# Designing a nanobody against an SRPBCC family protein

The target is an SRPBCC family protein from a Chloroflexota bacterium.

Target sequence: MAIDTEVSIHIDAPPARVYELVADISRMGEWSPETYRTEWIDEAAGAVPGARFKGYNRYGRIKWATTFEIEAADPGRQLSFATRFGKKTVGTRWSFALRPEGGGTELTQTRENLWTSRVVRGFEAVFMRGHEASFEASMRQTLERIKAAAEAKAAAQA

Starting nanobody, numbered sequentially along the chain: QVQLVESGGGVVQAGGSLRLSCAASGSLSRILASAWYRQAPGNVRRLVAAILDIFGLKNYEDSVRGRFTISRDNAENTVSLQMNSLKPEDTAIYYCNVFVENDDDDDDEESWGQGTQVTVSS

Computed backbone of the complex, before any changes:
Amino acid sequence: MAIDTEVSIHIDAPPARVYELVADISRMGEWSPETYRTEWIDEAAGAVPGARFKGYNRYGRIKWATTFEIEAADPGRQLSFATRFGKKTVGTRWSFALRPEGGGTELTQTRENLWTSRVVRGFEAVFMRGHEASFEASMRQTLERIKAAAEAKAAAQA
Amino acid sequence: QVQLVESGGGVVQAGGSLRLSCAASGSLSRILASAWYRQAPGNVRRLVAAILDIFGLKNYEDSVRGRFTISRDNAENTVSLQMNSLKPEDTAIYYCNVFVENDDDDDDEESWGQGTQVTVSS
């Protein structure tokens, strides 16, 4: 299992500003075309390692919910979280990496599919055709929306 | 190892109902996903209905939507398929397929049942 999708974008805003948008899980529905709503669970209040949140997702007419756990949350540098099922299994890892770039930020998002099953693959093949091929486009849209938000705010403050 | 016991098949008149059951036992801590497939004579095995428990998601093949209901009983580790308004076209061998979390290692297991015959007569 390896990183199956990676997209990057340049954002004309400082890494700290970009991180604020990325780490605010409550705003995921503003960026992602797939995850339309999120909520912290288990009394979590923000992005720290071990914090868990529930994401509500859609693809076409299919809607589902997933529990994510924050794995890394380094302000201005990275945020990662993964789906977990069972006591040992990490299914999909999502990561945002931030690097200073020319007075702004290079924001990279990656998706890594760590494990899957024949039942899950069969379901997707029959009921969710094109979902796997759609990840690059949906991840690029996510980054573009974050870019737009970060740059609009930075311009207002200038 | 996980063992699956399928039951509930048989012969029924068109318009009738059957309930298929698939019970999982063995060294498992929980079912993570489950499905029913069917195979009519001379055809390939096709997905009928599935529950992805880990995502709270279920769906049905179009020809059975509204007539069939897949469900899961967590206390009994049982997956069921309620089949109403049966048609001759539903005649097939029905197979249970489950994916389980194993108690003893990092590898999760997938199992198939042996199949149960459903015959719908005119």

All structures and binding changes here are computed predictions rather than measurements.

## The CDR3 loop

In the binder's CDR3, Phe99 rests on the target's Trp115 and Ser117, while Glu110 touches Ser117 and Arg118 and hydrogen-bonds to the latter's backbone. Is F99A/E110D predicted to enhance affinity, harm it or leave it unchanged?

It greatly enhances predicted affinity and becomes the parent sequence. Ala99 still touches Trp115, while Asp110 has no stable partner. The binder shifts, bringing its Arg30 onto the target's Phe85 and its Ile54 onto Val90, though its Glu101 leaves Gly86 and Lys87. Less bulk may allow a better fit, but this candidate cannot separate the substitutions.

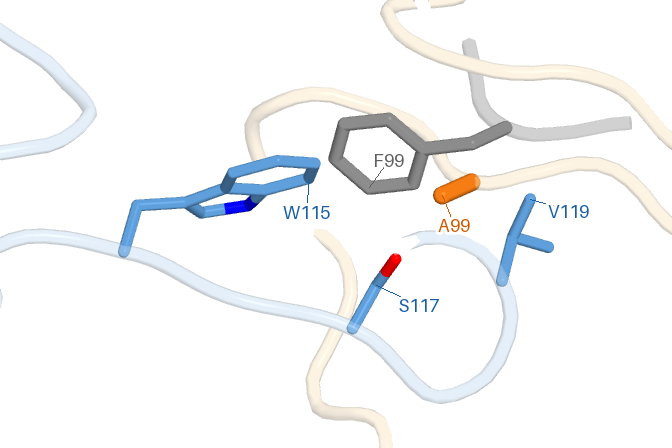
F99A beside the target's Trp115, Ser117 and Val119, with the old side chain gray, the new one orange and target residues blue. In every panel, a dashed line is a polar contact in that particular model; only those that persist from model to model count as bonds in the text.

## CDR2 and the target's strands

The binder's Gly56, in CDR2, has no lasting contact with the target. Is G56E worth synthesizing for tighter binding?

Likely yes: predicted binding improves, and G56E joins the parent sequence. Glu56 forms a salt bridge with the target's Lys54 and lies against Ala65. The gain probably comes from placing a negative charge within reach of a lysine that glycine could not engage.

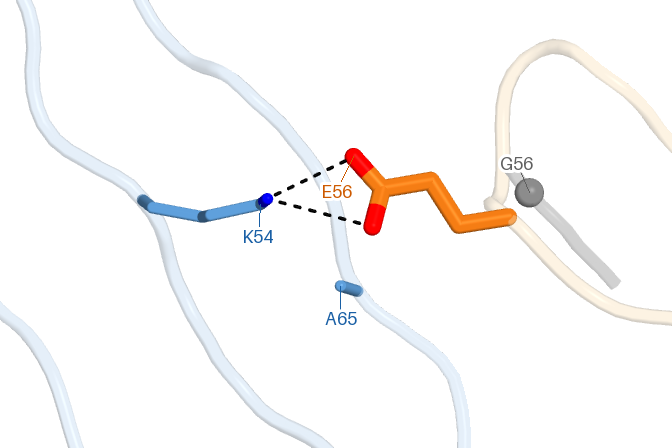
G56E with the target's Lys54 and Ala65.

On either side, the binder's Phe55 touches the target's Trp64 and shares a backbone hydrogen bond with Ala65, while Leu57 contacts Ile62, Trp64 and Phe123. Before ordering F55Y/L57T, should we expect it to hurt binding?

No, it is predicted to help, and both substitutions enter the parent sequence. Tyr55 keeps the old contacts and adds the target's Val120. Thr57 gives up Ile62 but hydrogen-bonds to the backbone of Lys63. The binder's Ile54 also settles against the target's Thr83 and Val90. A small polar side chain plausibly suits this exposed strand backbone, although either substitution could supply the gain.

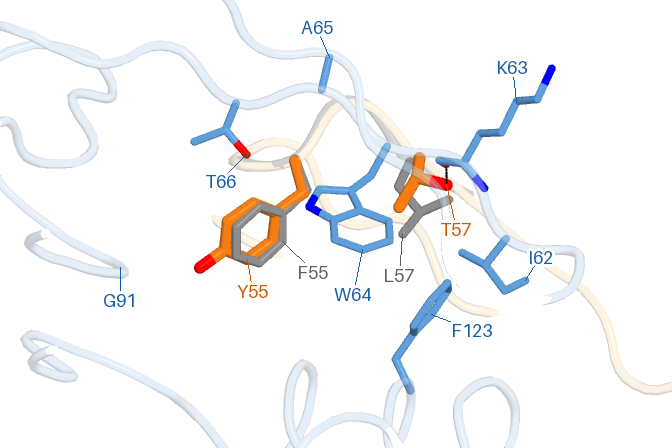
F55Y/L57T near the target's Lys63, Trp64, Ala65 and Phe123.

The binder's Ile54 now nestles among the target's Thr83, Phe85, Val90 and Trp115, while Asp105 in CDR3 only grazes Lys88. How would you classify the effect of I54E/D105Q on affinity?

It is strongly detrimental in the prediction, so the parent sequence stays. The binder moves, Glu54 merely brushes the target's Gly86, and Gln105 reaches Trp115. The binder's Tyr55 loses Trp64 and its backbone bond to Ala65. The cost of putting a charge in a greasy patch is a likely explanation, though Gln105 may contribute.

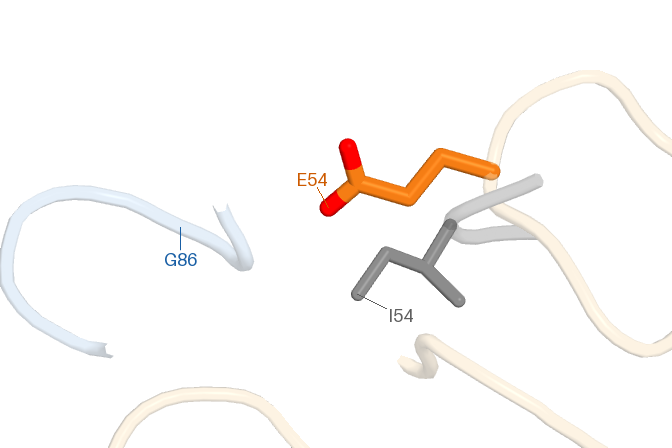
I54E near the target's Gly86, with the old binder overlaid on the new pose.

## Around the target's helix and Phe85

In CDR3, the binder's Asn97 touches the target's Val119, and Asp110 now contacts Ser117 and Arg118, with a hydrogen bond to the arginine's backbone. Does N97F/D110W merit synthesis?

No, it is expected to bind much worse and is dropped. Phe97 touches the target's Val119 and Phe123, while Trp110 trades the aspartate's contacts for Val119. The binder's Ala33 loses Val119 and its Leu52 loses Val120. Two large rings may pry the helix out of its seat, even while making hydrophobic contacts of their own.

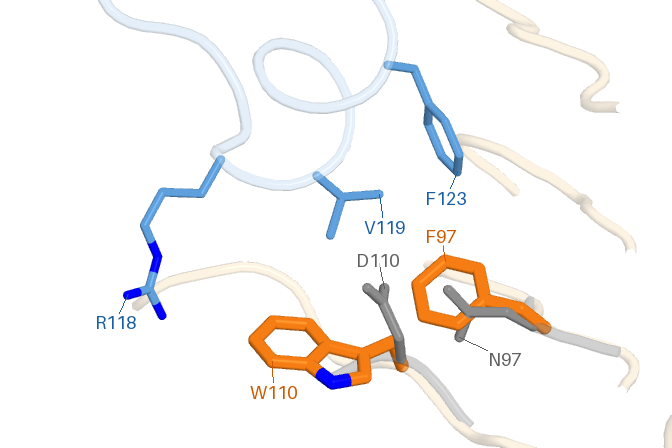
N97F/D110W by the target's Arg118, Val119 and Phe123, with the old binder superimposed on the new pose.

The binder's Asp53, in CDR2, hardly reaches the target's Phe85. Would ordering D53S put binding at risk?

No, the prediction is essentially neutral, and the parent sequence keeps aspartate. Ser53 is just as peripheral, which suggests that the charge here contributes little.

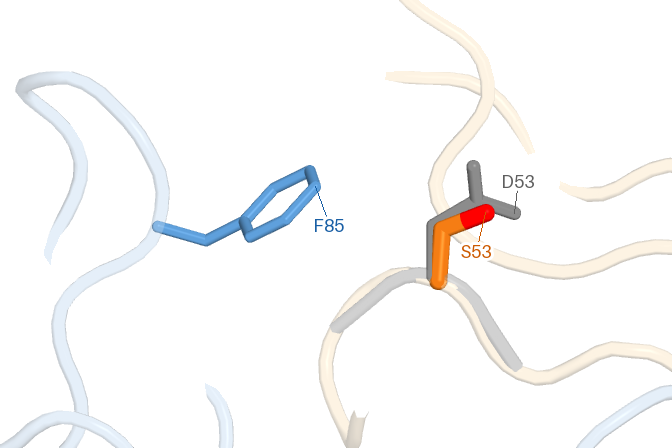
D53S beside the target's Phe85.

The binder's Ser34, in CDR1, skims the target's Val119. Is S34G enhancing, neutral or detrimental?

It is predicted to be neutral and is not adopted. Glycine makes the same faint contact. The binder's Tyr55 loses the target's Val120, and its Asp110 loses Ser117 and the Arg118 backbone bond, so these contacts may be individually modest contributors.

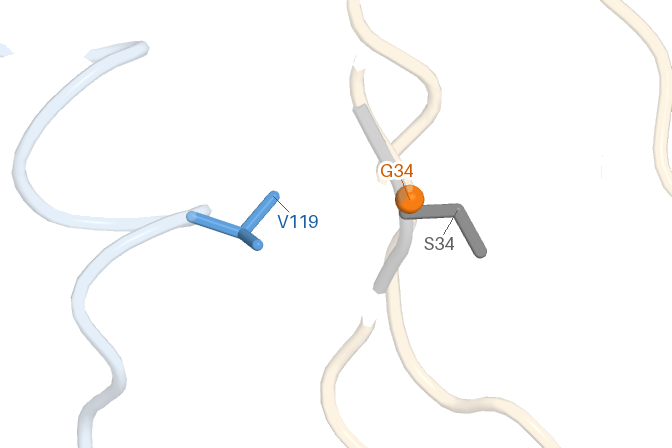
S34G next to the target's Val119.

The binder's Ile31, in CDR1, only brushes the target's Phe85, while Ala50 in CDR2 sits against Phe123. Is I31F/A50I worth making?

No, it is predicted to bind worse, and the parent sequence stands. Phe31 remains marginal, and Ile50 contacts both Val119 and Phe123. The binder's Asp110 gains a salt bridge to the target's Arg118, but its Ile54 loses Thr83, Val90 and Trp115. Extra bulk against the helix may disturb packing elsewhere, though neither substitution is tested alone.

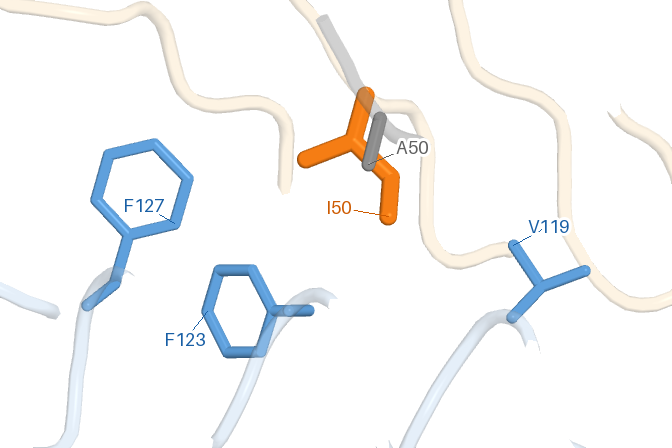
A50I facing the target's Val119, Phe123 and Phe127.

## The Trp115 patch and its neighbors

The binder's Ile54 contacts the target's Thr83, Phe85, Val90 and Trp115, whereas Lys58, also in CDR2, scarcely meets Phe123. Before I54L/K58W goes on an order sheet, is it likely to hurt?

No, predicted binding is about the same, and the parent sequence is retained. Leu54 keeps Phe85 and Trp115, and Trp58 stays on the fringe. A similar aliphatic side chain seems enough to cover the patch's aromatic residues.

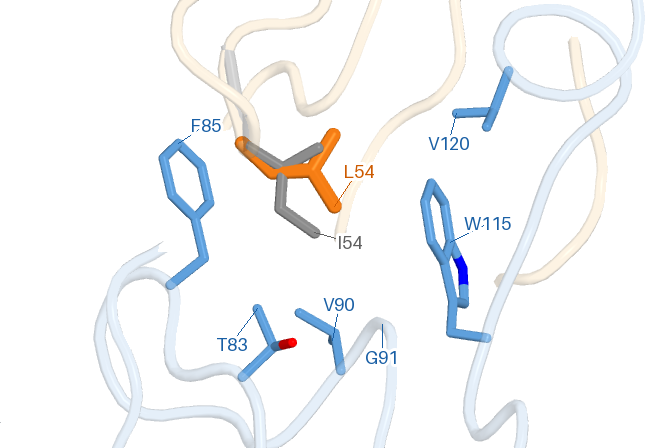
I54L among the target's Thr83, Phe85, Val90 and Trp115.

The binder's Asp110 lies against the target's Ser117 and Arg118 and bonds to the Arg118 backbone. How should the reversion D110E be classified?

Its predicted effect is neutral, so aspartate stays. Glutamate makes the same contacts, and either acid appears to fit. This hints that F99A drove the first candidate's gain, although the surrounding sequence has since changed.

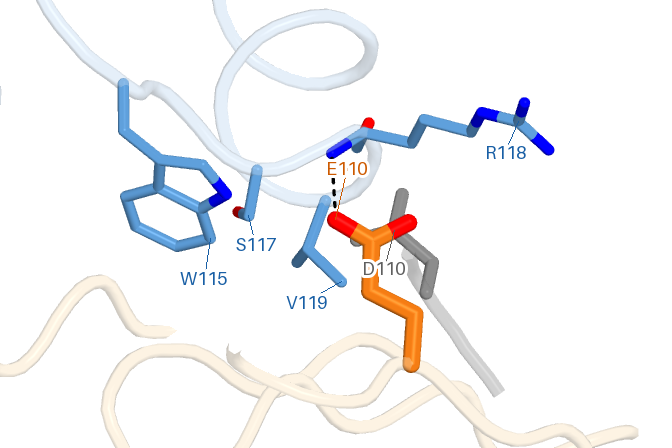
D110E alongside the target's Ser117 and Arg118.

The binder's Tyr55 touches the target's Trp64 and Val120 and pairs with the Ala65 backbone, while Asp110 engages Ser117 and Arg118. Would Y55I/D110K be a good synthesis choice for tighter binding?

No, the modelled binding is far weaker, and the pair is discarded. Ile55 keeps Trp64 and the backbone bond but loses Val120, while Lys110 makes only glancing contact with Arg118. Repulsion between lysine and arginine, the loss of an aromatic ring beside Trp64, or both could be responsible.

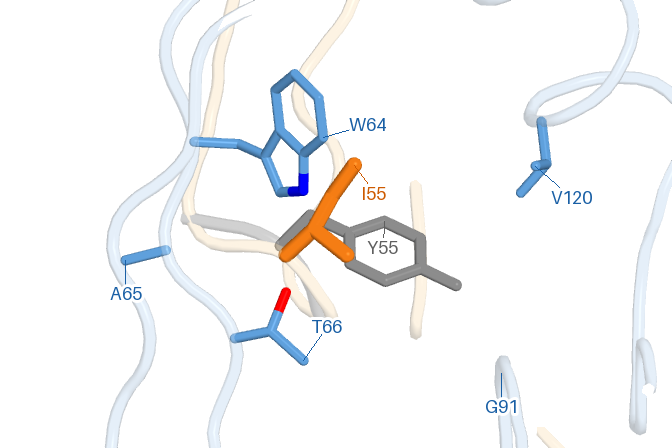
Y55I near the target's Trp64, Ala65 and Val120.

## The hydrophobic face from Phe85 to Phe123

The binder's Ala35, in CDR1, is just within reach of the target's Val119, and Leu52 in CDR2 presses on Val120 and Phe123. Should we expect A35F/L52M to harm binding?

Yes, predicted binding suffers badly, and the parent sequence is unchanged. No reliable arrangement of the complex emerges, so the new contacts are unknown. Crowding by phenylalanine is conceivable, but the cause cannot be assigned.

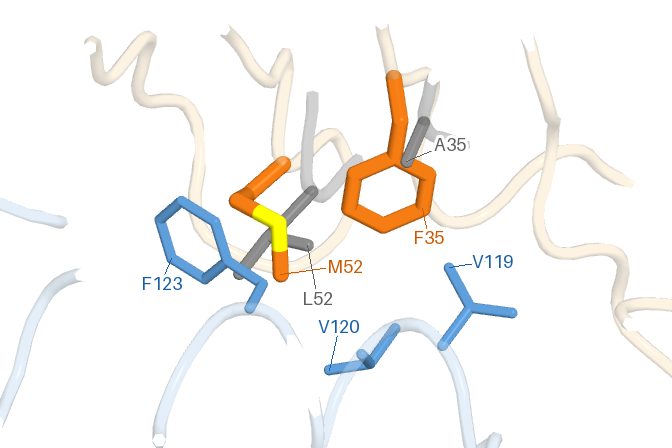
A35F/L52M with the target's Val119, Val120 and Phe123.

The binder's Ile54 covers the target's Thr83, Phe85, Val90 and Trp115, and Asn102 in CDR3 makes a hydrogen bond through its backbone to Lys88. Does I54S/N102K raise, lower or preserve affinity?

It lowers predicted affinity and is set aside. Ser54 retains only Phe85, which the binder's Arg30 no longer touches. Lys102 hardly contacts the target's Lys88, and the binder's Asp104 takes over the hydrogen bond. Serine probably leaves the patch underfilled, and bringing two lysines together may add a penalty.

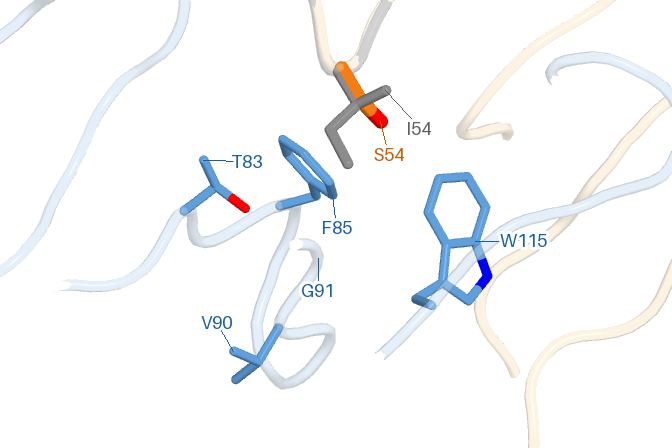
I54S amid the target's Thr83, Phe85, Val90 and Trp115.

The binder's Ala33, in CDR1, sits on the target's Val119, with Ile54 in its usual patch around Phe85 and Trp115. Is A33Y/I54L worth synthesizing?

No, it is predicted to bind much worse and is not carried forward. Tyr33 contacts Val119 and Phe123, while Leu54 keeps only Phe85. The binder's Tyr55 swaps the target's Val120 for Glu124, and its Leu32 loses Trp115. Since Leu54 is tolerated alongside K58W, crowding by Tyr33 is the likelier cause.

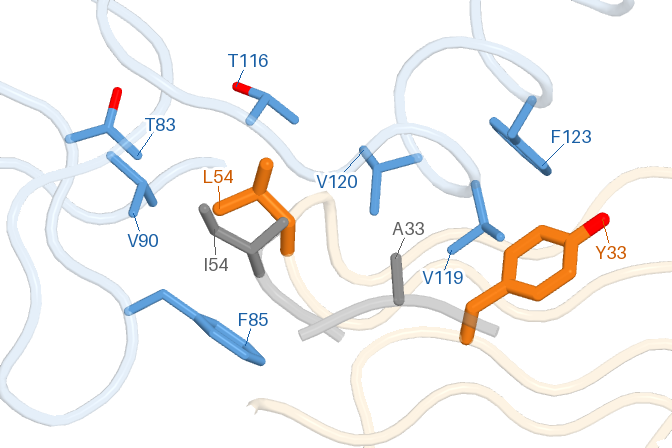
A33Y/I54L near the target's Phe85, Val119, Val120 and Phe123.

The binder's Asn97 rests on the target's Val119. Would N97S cost any binding if we ordered it?

Probably not: it is computed to be neutral, and the parent sequence keeps asparagine. Ser97 hydrogen-bonds to the target's Arg118, while the binder's Asp110 loses its hold on Ser117 and Arg118. The gain and loss may simply cancel.

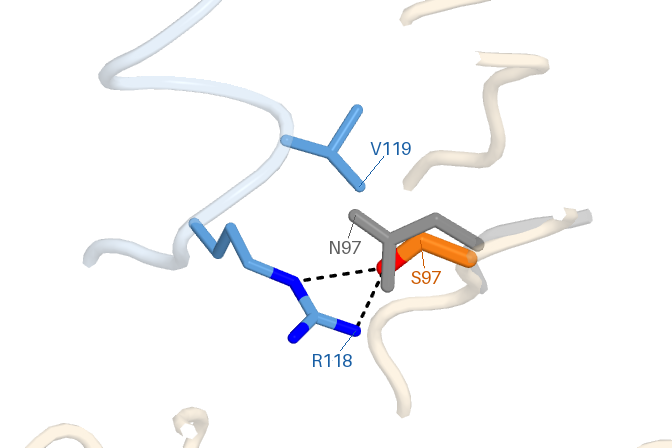
N97S beside the target's Arg118 and Val119.

In CDR2, the binder's Ala50 contacts the target's Phe123, and Asp53 grazes Phe85. What effect on affinity would you assign to A50S/D53T?

The predicted effect is detrimental, so the parent sequence remains. Ser50 still meets Phe123, and Thr53 now rests on Phe85, so the contacts do not explain the decline. A hydroxyl may be unwelcome against Phe123, but the neutral D53S result does not rule out a cost from threonine.

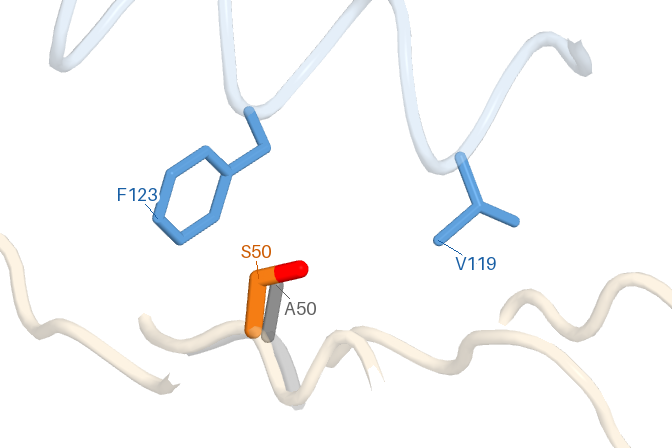
A50S opposite the target's Val119 and Phe123.

## What this target wants from a binder

The best design carries F55Y/G56E/L57T/F99A/E110D. It has a confidently modelled interface and is predicted to bind far better than the starting nanobody.

Final sequence: QVQLVESGGGVVQAGGSLRLSCAASGSLSRILASAWYRQAPGNVRRLVAAILDIYETKNYEDSVRGRFTISRDNAENTVSLQMNSLKPEDTAIYYCNVAVENDDDDDDEDSWGQGTQVTVSS

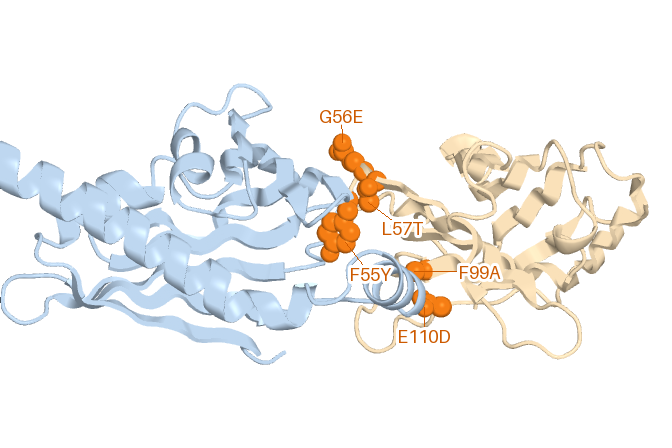
The final complex, with the target pale blue, the binder pale orange and side chains that differ from the start as orange spheres.

The predictions favor a compact hydrophobic surface against the target's helix. The binder's Ala33, Leu47, Ala50 and Leu52 cover the target's Val119, Val120, Phe123, Val126 and Phe127. Around the target's Phe85 and Trp115, they favor an aliphatic residue at binder position 54, supported by Leu32 and a small Ala99.

Along the target's strands, the preferred binder combination is an aromatic Tyr55 against Trp64, an acidic Glu56 paired with Lys54, and Thr57 bonded to the Lys63 backbone. Only Glu56 shows its predicted benefit in isolation. Near the target's Arg118, either acid suits binder position 110.

The predictions argue against bulk at binder positions 33, 35, 50 and 97, polar or charged residues at 50 and 54, and lysine or tryptophan at 110. Each warning comes from paired substitutions, so the blame on any single residue remains an inference.